The target here is the large ribosomal subunit protein uL29 from Ignavibacteria, and the sequence may be only one domain of it. The binder is a nanobody of 114 residues, and both chains are numbered straight along the sequence, not by an antibody scheme.

Target sequence: MKMKEIKELTTEELKTALVENYEALTNLKFRNALKQEANPASIRNTRKTIARLLTVQKEREIKTQNN

Starting nanobody: DVQLQESGGGLVQAGGSLRLSCAASGSLSDFISAGWWRQAPGKEREFVARIFRSGKTFLADSVKGRFTISIDSAENTLALQMNRLKPEDTAVYYCFASDDDEYWGQGTQVTVSS

Every structure and every verdict below was computed from a modelled interface; nothing was measured.

The site was mostly helix and rich in acid, with Glu5, Glu8, Glu12, Glu13 and Glu20 all within the binder's reach. Between them lay smaller or greasier spots, Thr16 and Ala17, with Met1, Lys2 and Leu9 in loops alongside. In the starting nanobody, Phe52 and Phe58 of CDR2 packed on the helix, Arg50 made a salt bridge with target Glu13, and Ser54 hydrogen-bonded to target Glu20. CDR3 reached Met1, Lys2, Glu5 and Asn45. This was the first baseline.

The first design combined F58D + F96Y. Phe58 in CDR2 packed on target Glu12, Glu13 and Thr16, while Phe96 in CDR3 made only marginal contact with Glu5. The pair was a far poorer predicted binder, so the baseline stood. The model gave no trustworthy pose, hence no new contacts to read. A likely problem was Asp58, which put a negative charge where an aromatic ring had sat beside two glutamates.

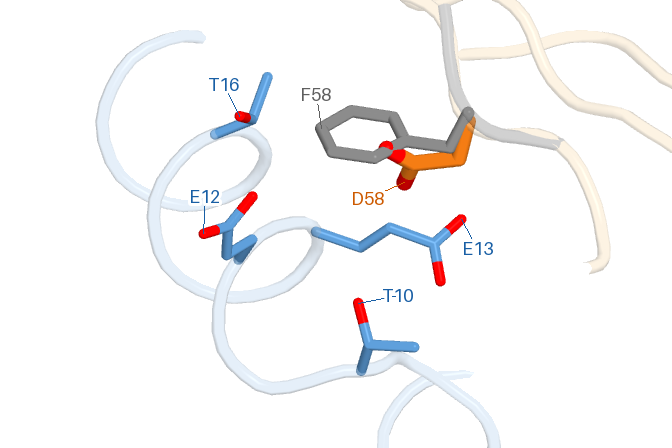
F58D laid onto the earlier design's pose, with the old side chain gray, the new one orange and target residues Glu12, Glu13 and Thr16 among those in blue. Each close-up shows one of several predicted models, with close polar atoms joined by dashes; the text counts only contacts that most of the models share.

Next came D99N + D101I, both in CDR3. Asp99 held Met1 of the target backbone to backbone, and Asp101 formed a salt bridge with target Lys2. Predicted binding became far poorer, and the baseline was kept. Again the pose could not be trusted. Isoleucine has no charge to offer a lysine, which probably hurt, though the two replacements were never separated.

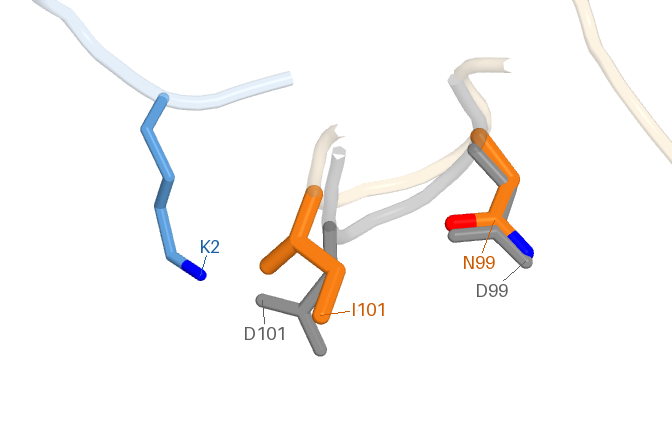
D99N and D101I laid onto the earlier design's pose, with target Lys2 drawn.

I32S + D100L touched two loops. Ile32 in CDR1 packed on target Met1 and Glu20; Asp100 in CDR3 packed on and hydrogen-bonded to target Asn45. This design, too, was predicted to bind far less well than the baseline, which stayed in place. With no dependable pose, the reading rests on chemistry: serine gave up greasy surface, and leucine's side chain cannot hydrogen-bond to an asparagine.

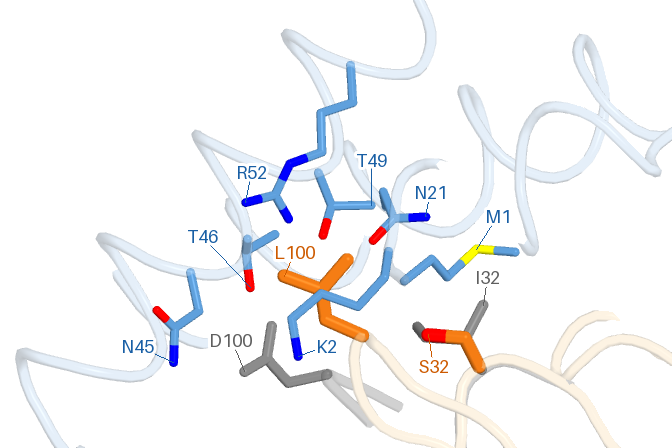
I32S and D100L laid onto the earlier design's pose, with target residues including Met1, Asn21 and Asn45.

S98T was a single replacement. Ser98 in CDR3 hydrogen-bonded to target Glu5, and threonine keeps the hydroxyl while adding a methyl group. It was a poorer predicted binder, and the baseline did not change. The model could not place the new loop reliably, so the contacts don't explain the loss; the extra bulk may have been unwelcome in this version of CDR3.

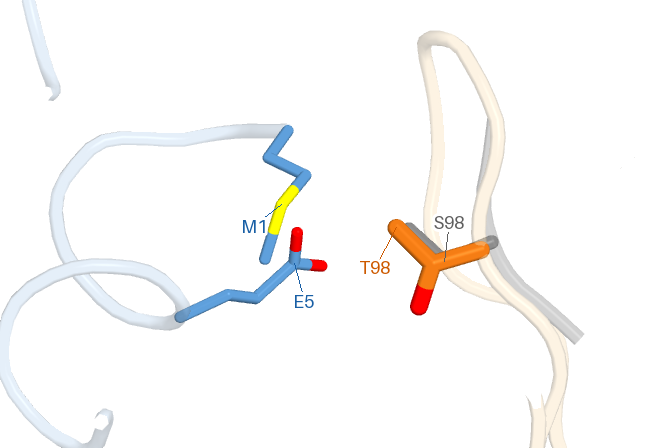
S98T, shown with target Met1 and Glu5.

I32L + F58W kept both positions hydrophobic. Ile32 still packed on Met1 and Glu20 in the baseline, and Phe58 on Glu12, Glu13 and Thr16. The outcome was a far poorer predicted binder, not carried forward. No convincing pose emerged. Greasy character alone was evidently not enough, and the changed size or shape may have fitted badly.

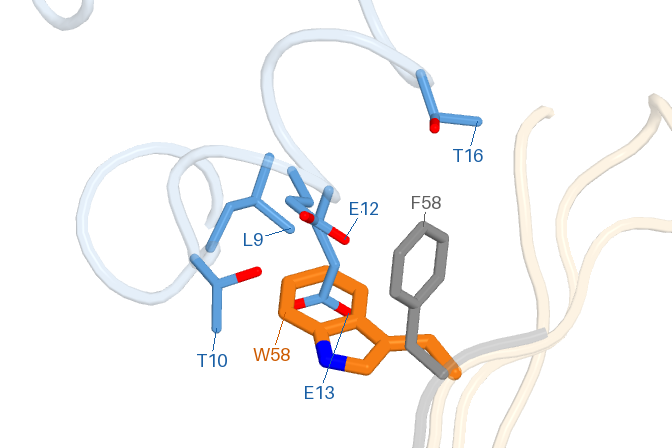
F58W laid onto the earlier design's pose, with target residues including Leu9, Glu12, Glu13 and Thr16.

F58Y + E102S came next. Phe58 had the same packing as before, while Glu102 in CDR3 packed on target Glu5 with its negative charge close to Glu5 and Glu8. Predicted binding was about the same, so the baseline remained. Tyr58 kept all of Phe58's packing and added a hydrogen bond to Thr16; Ser102 hydrogen-bonded to Glu5. The new polar contacts seemingly brought no net gain.

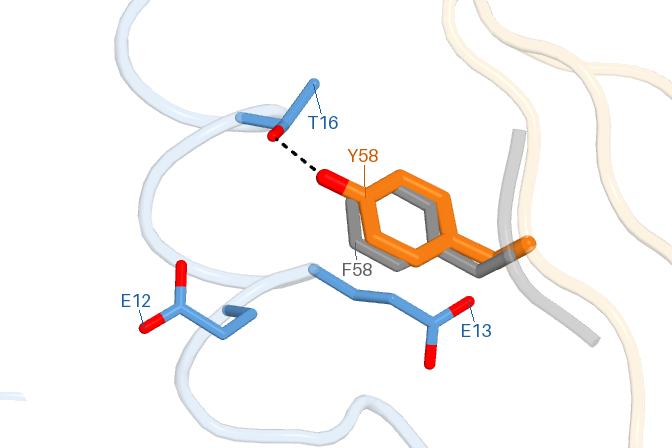
F58Y, with target Glu12, Glu13 and Thr16.

S33R + D99I + E102T changed three residues. Ser33 in CDR1 just grazed target Glu5, Asp99 made its backbone bond to Met1, and Glu102 sat against Glu5 and Glu8. As a predicted binder it was far poorer, and the baseline held. There was no reliable pose to inspect. Arg33 and the loss of Glu102's charge should have suited an acidic surface, so the contacts don't explain the failure.

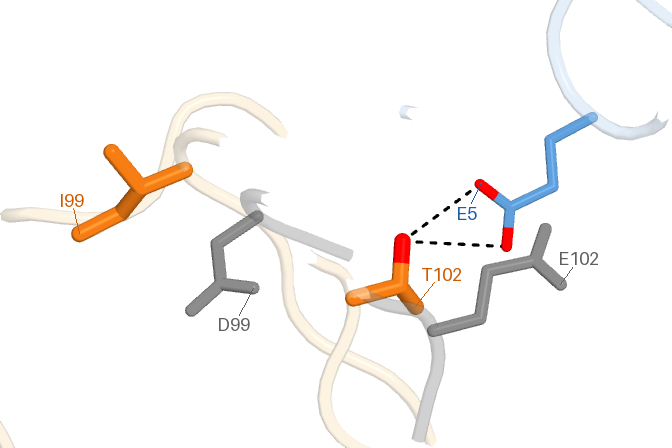
D99I and E102T, with target Glu5.

I32D + D100E altered the residue packed on Met1 and Glu20 and the one bonded to Asn45. The predictions put this design far below the baseline, which was retained. The pose was again too uncertain to use. Asp32 probably suffered from swapping a greasy side chain for a negative charge near Glu20; how much the longer Glu100 contributed is unknown.

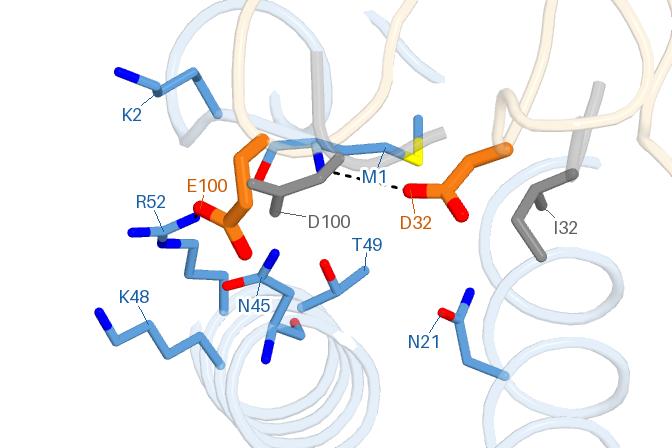
I32D and D100E, with target residues including Met1, Asn21 and Asn45.

F96N went in alone. Phe96, in CDR3, had only a marginal contact with target Glu5. This was a better predicted binder and became the new baseline. Asn96 itself made no lasting contact with the target. The differences lay elsewhere: the backbone of Arg53 now hydrogen-bonded to Glu20 and Ser54 packed on it, while framework Trp37 lost its packing on Glu8. The benefit was therefore probably indirect.

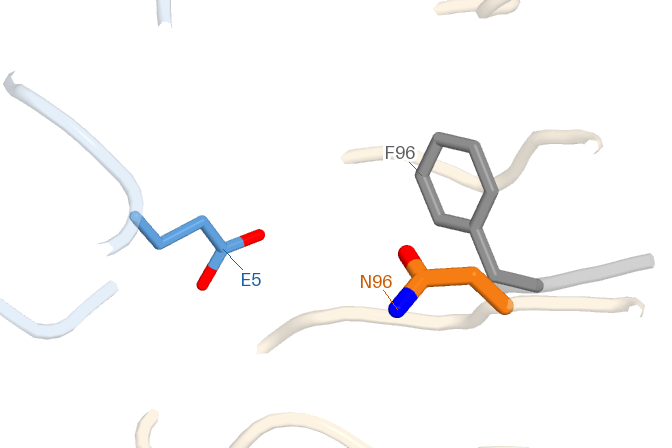
F96N, with target Glu5.

F52W + E102R was built on that. Phe52 in CDR2 packed on target Glu13, Thr16, Ala17 and Glu20; Glu102 packed on Glu5, like charge against like. The result was a far better predicted binder, and it became the baseline. Trp52 kept Phe52's contacts, added packing on Met1 and Leu9, and hydrogen-bonded to Glu13. Arg102 still packed on Glu5 and formed a salt bridge with Glu8. A larger aromatic and a reversed charge both plausibly suited this site, but the gain can't be divided between them.

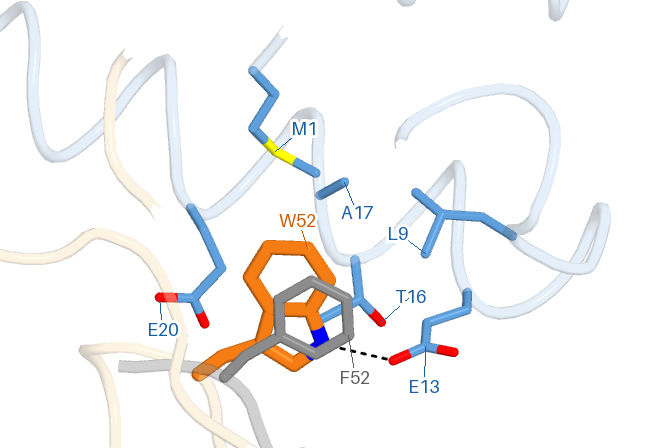
F52W, with target Met1, Leu9, Glu13, Thr16, Ala17 and Glu20.

W52F + K56Y + F58Y put phenylalanine back at 52. Trp52 had the broad contacts just described, Lys56 packed on target Thr16, and Phe58 packed on Glu13 and Thr16. Predicted binding fell far below the baseline, which was kept. Phe52 lost Met1, Leu9 and the bond to Glu13. Tyr56 still packed on Thr16, and Tyr58 packed on Glu12, Glu13 and Thr16 with a hydrogen bond to Thr16. The smaller ring at 52 is a likely contributor, though three changes came together.

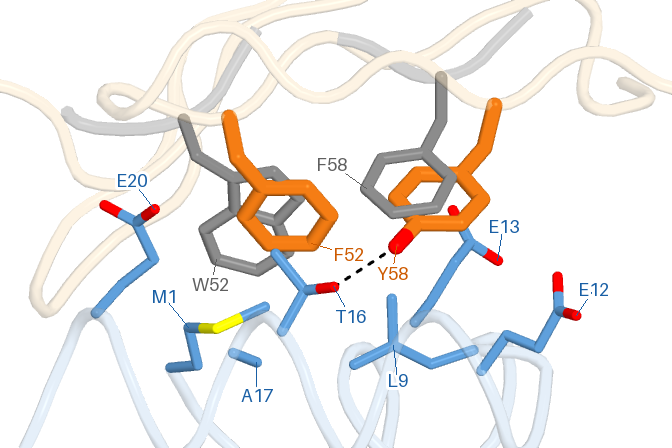
W52F and F58Y, with target residues including Met1, Leu9, Glu13 and Thr16.

S98T was then repeated on the improved background, where Ser98 still hydrogen-bonded to Glu5. This time the design was level with the baseline in predicted binding, and it was not adopted. Thr98 kept the bond and packed on Met1 and Glu5, while Trp37 regained Glu8. The same replacement had looked worse at the start, so its effect appeared to depend on its surroundings.

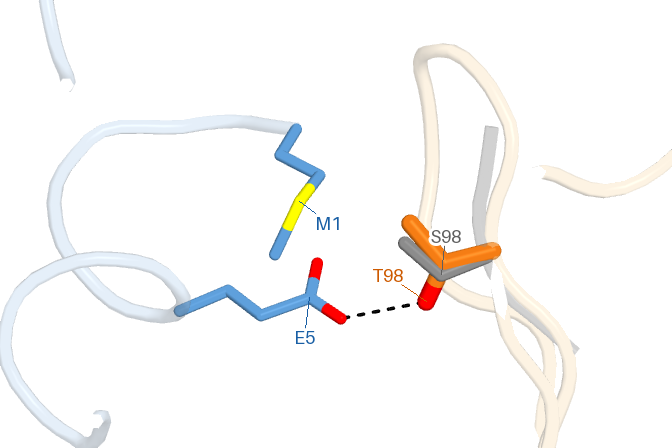
S98T on the improved background, with target Met1 and Glu5.

S33A + S98T + D99E followed. Ser33 only brushed Glu5, Ser98 hydrogen-bonded to it, and Asp99 bonded backbone to backbone with Met1. Together they made a better predicted binder, the new baseline. Ala33 had no lasting contact, Thr98 again packed on Met1 and Glu5 and kept its bond, and Glu99 scarcely met Met1. Neighboring Asp100 took over, bonding to Met1's backbone through both its own backbone and its side chain. Since S98T alone had been neutral, the gain probably needed one or both of the other replacements.

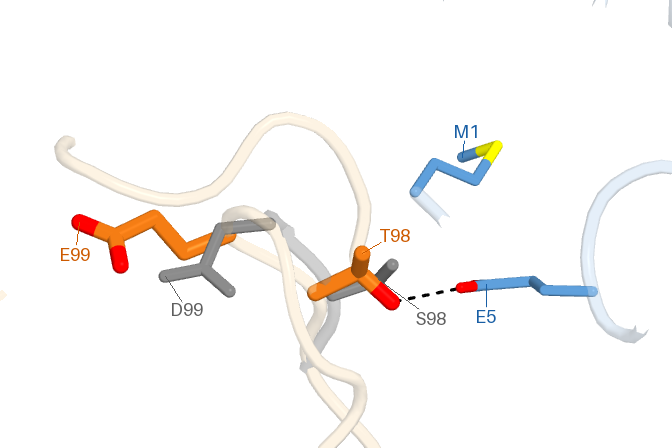
S98T and D99E, with target Met1 and Glu5.

W52Y + R53N returned to CDR2. Trp52 covered Met1, Leu9, Glu13, Thr16, Ala17 and Glu20, and Arg53 lay near target Arg31, like charge facing like. The design was a far poorer predicted binder, leaving the baseline intact. The pose shifted: Tyr52 kept the Glu13 bond but lost Met1 and Leu9, and Asn53 made slight contact with Glu20. Arg50 also lost its packing on Glu13. Removing the Arg53 clash evidently didn't compensate; tyrosine's smaller aromatic surface may be part of why.

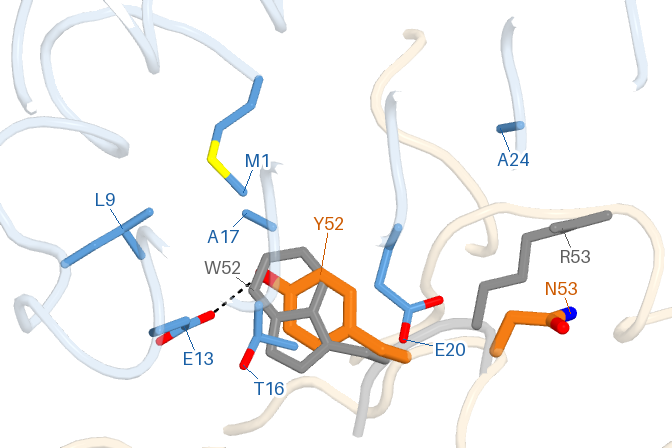
W52Y and R53N, with target residues including Met1, Leu9, Glu13 and Glu20.

R50L + T98S came next. Arg50 in CDR2 packed on and formed a salt bridge with target Glu13; Thr98 packed on Met1 and Glu5 and hydrogen-bonded to Glu5. It proved a far poorer predicted binder, and the baseline was unchanged. No pose could be relied on. Leucine can't pair with a glutamate's charge, so losing Arg50 is the likelier cause, though not an isolated one.

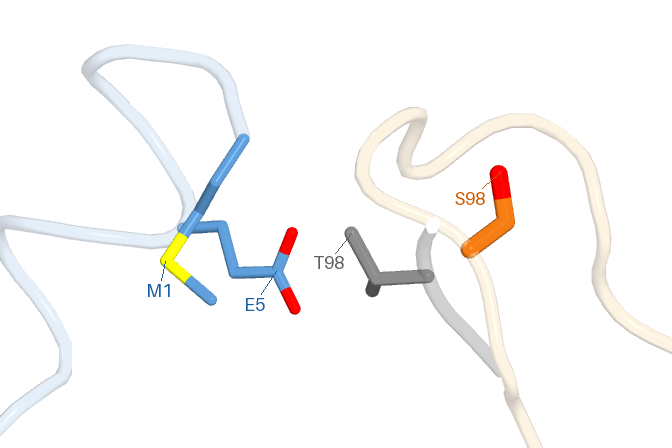
T98S laid onto the earlier design's pose, with target Met1 and Glu5.

W52S + S54N replaced the broad Trp52 contact and Ser54, which hydrogen-bonded to Glu20 through both backbone and side chain. Here too the prediction was far poorer than the baseline, which stood. The model offered no dependable pose. Serine is far too small to replace tryptophan's packing, a probable reason, while the part played by Asn54 stayed unclear.

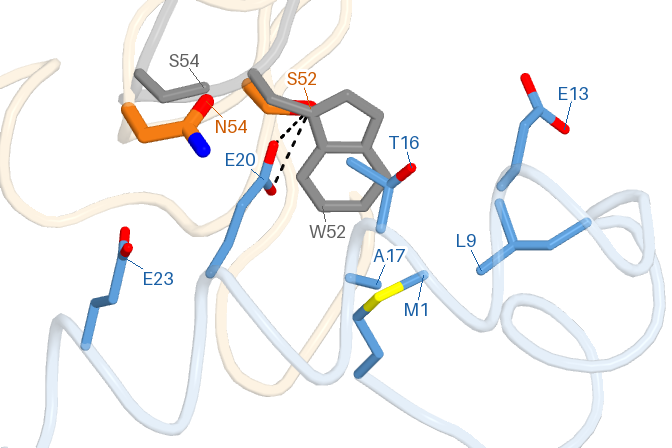
W52S and S54N, with target residues including Met1, Glu13, Thr16 and Glu20.

The overall best was therefore the design from S33A + S98T + D99E, which also carried F96N, F52W and E102R. It was a far better predicted binder than the starting nanobody, with a confidently modelled interface.

Final nanobody: DVQLQESGGGLVQAGGSLRLSCAASGSLSDFIAAGWWRQAPGKEREFVARIWRSGKTFLADSVKGRFTISIDSAENTLALQMNRLKPEDTAVYYCNATEDDRYWGQGTQVTVSS

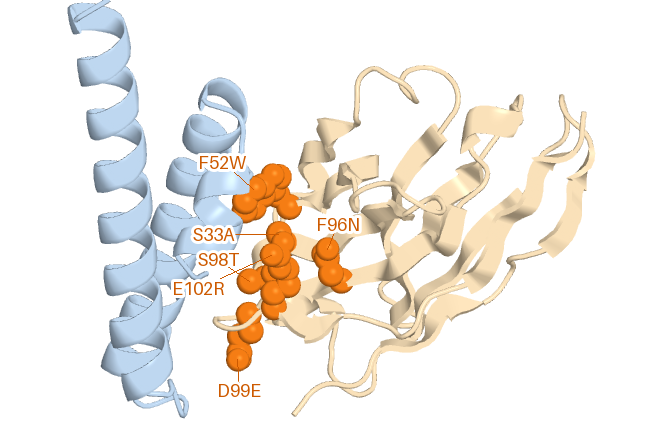
The whole final complex, with the target pale blue, the binder pale orange and the side chains that differ from the start as orange spheres.

What this target wanted, as far as the predictions go, was a broad aromatic in the middle of CDR2 with positive charge around it. They favor tryptophan at 52, across Met1, Leu9, Glu13, Thr16, Ala17 and Glu20; phenylalanine, tyrosine and serine there all came out far worse, though always alongside other changes. They favor keeping Arg50 for Glu13 and arginine at 102 for Glu5 and Glu8. Position 58 suited phenylalanine, with tyrosine tolerated in one pairing; aspartate and tryptophan appeared only in failed pairs. Ser54 is worth keeping for Glu20, and Ile32 for its greasy packing, now on Glu20 and Asn21.

In CDR3, a small hydroxyl residue at 98 served Glu5, with threonine acceptable only in the improved background. Asp100 and Asp101 are best kept acidic, and as aspartate, because they met Lys2 and, for Asp100, Met1's backbone. Position 96 did better with asparagine than phenylalanine despite touching almost nothing. The main things to avoid are new negative charge against the glutamate-rich helix and the loss of Trp52's bulk or Arg50's charge.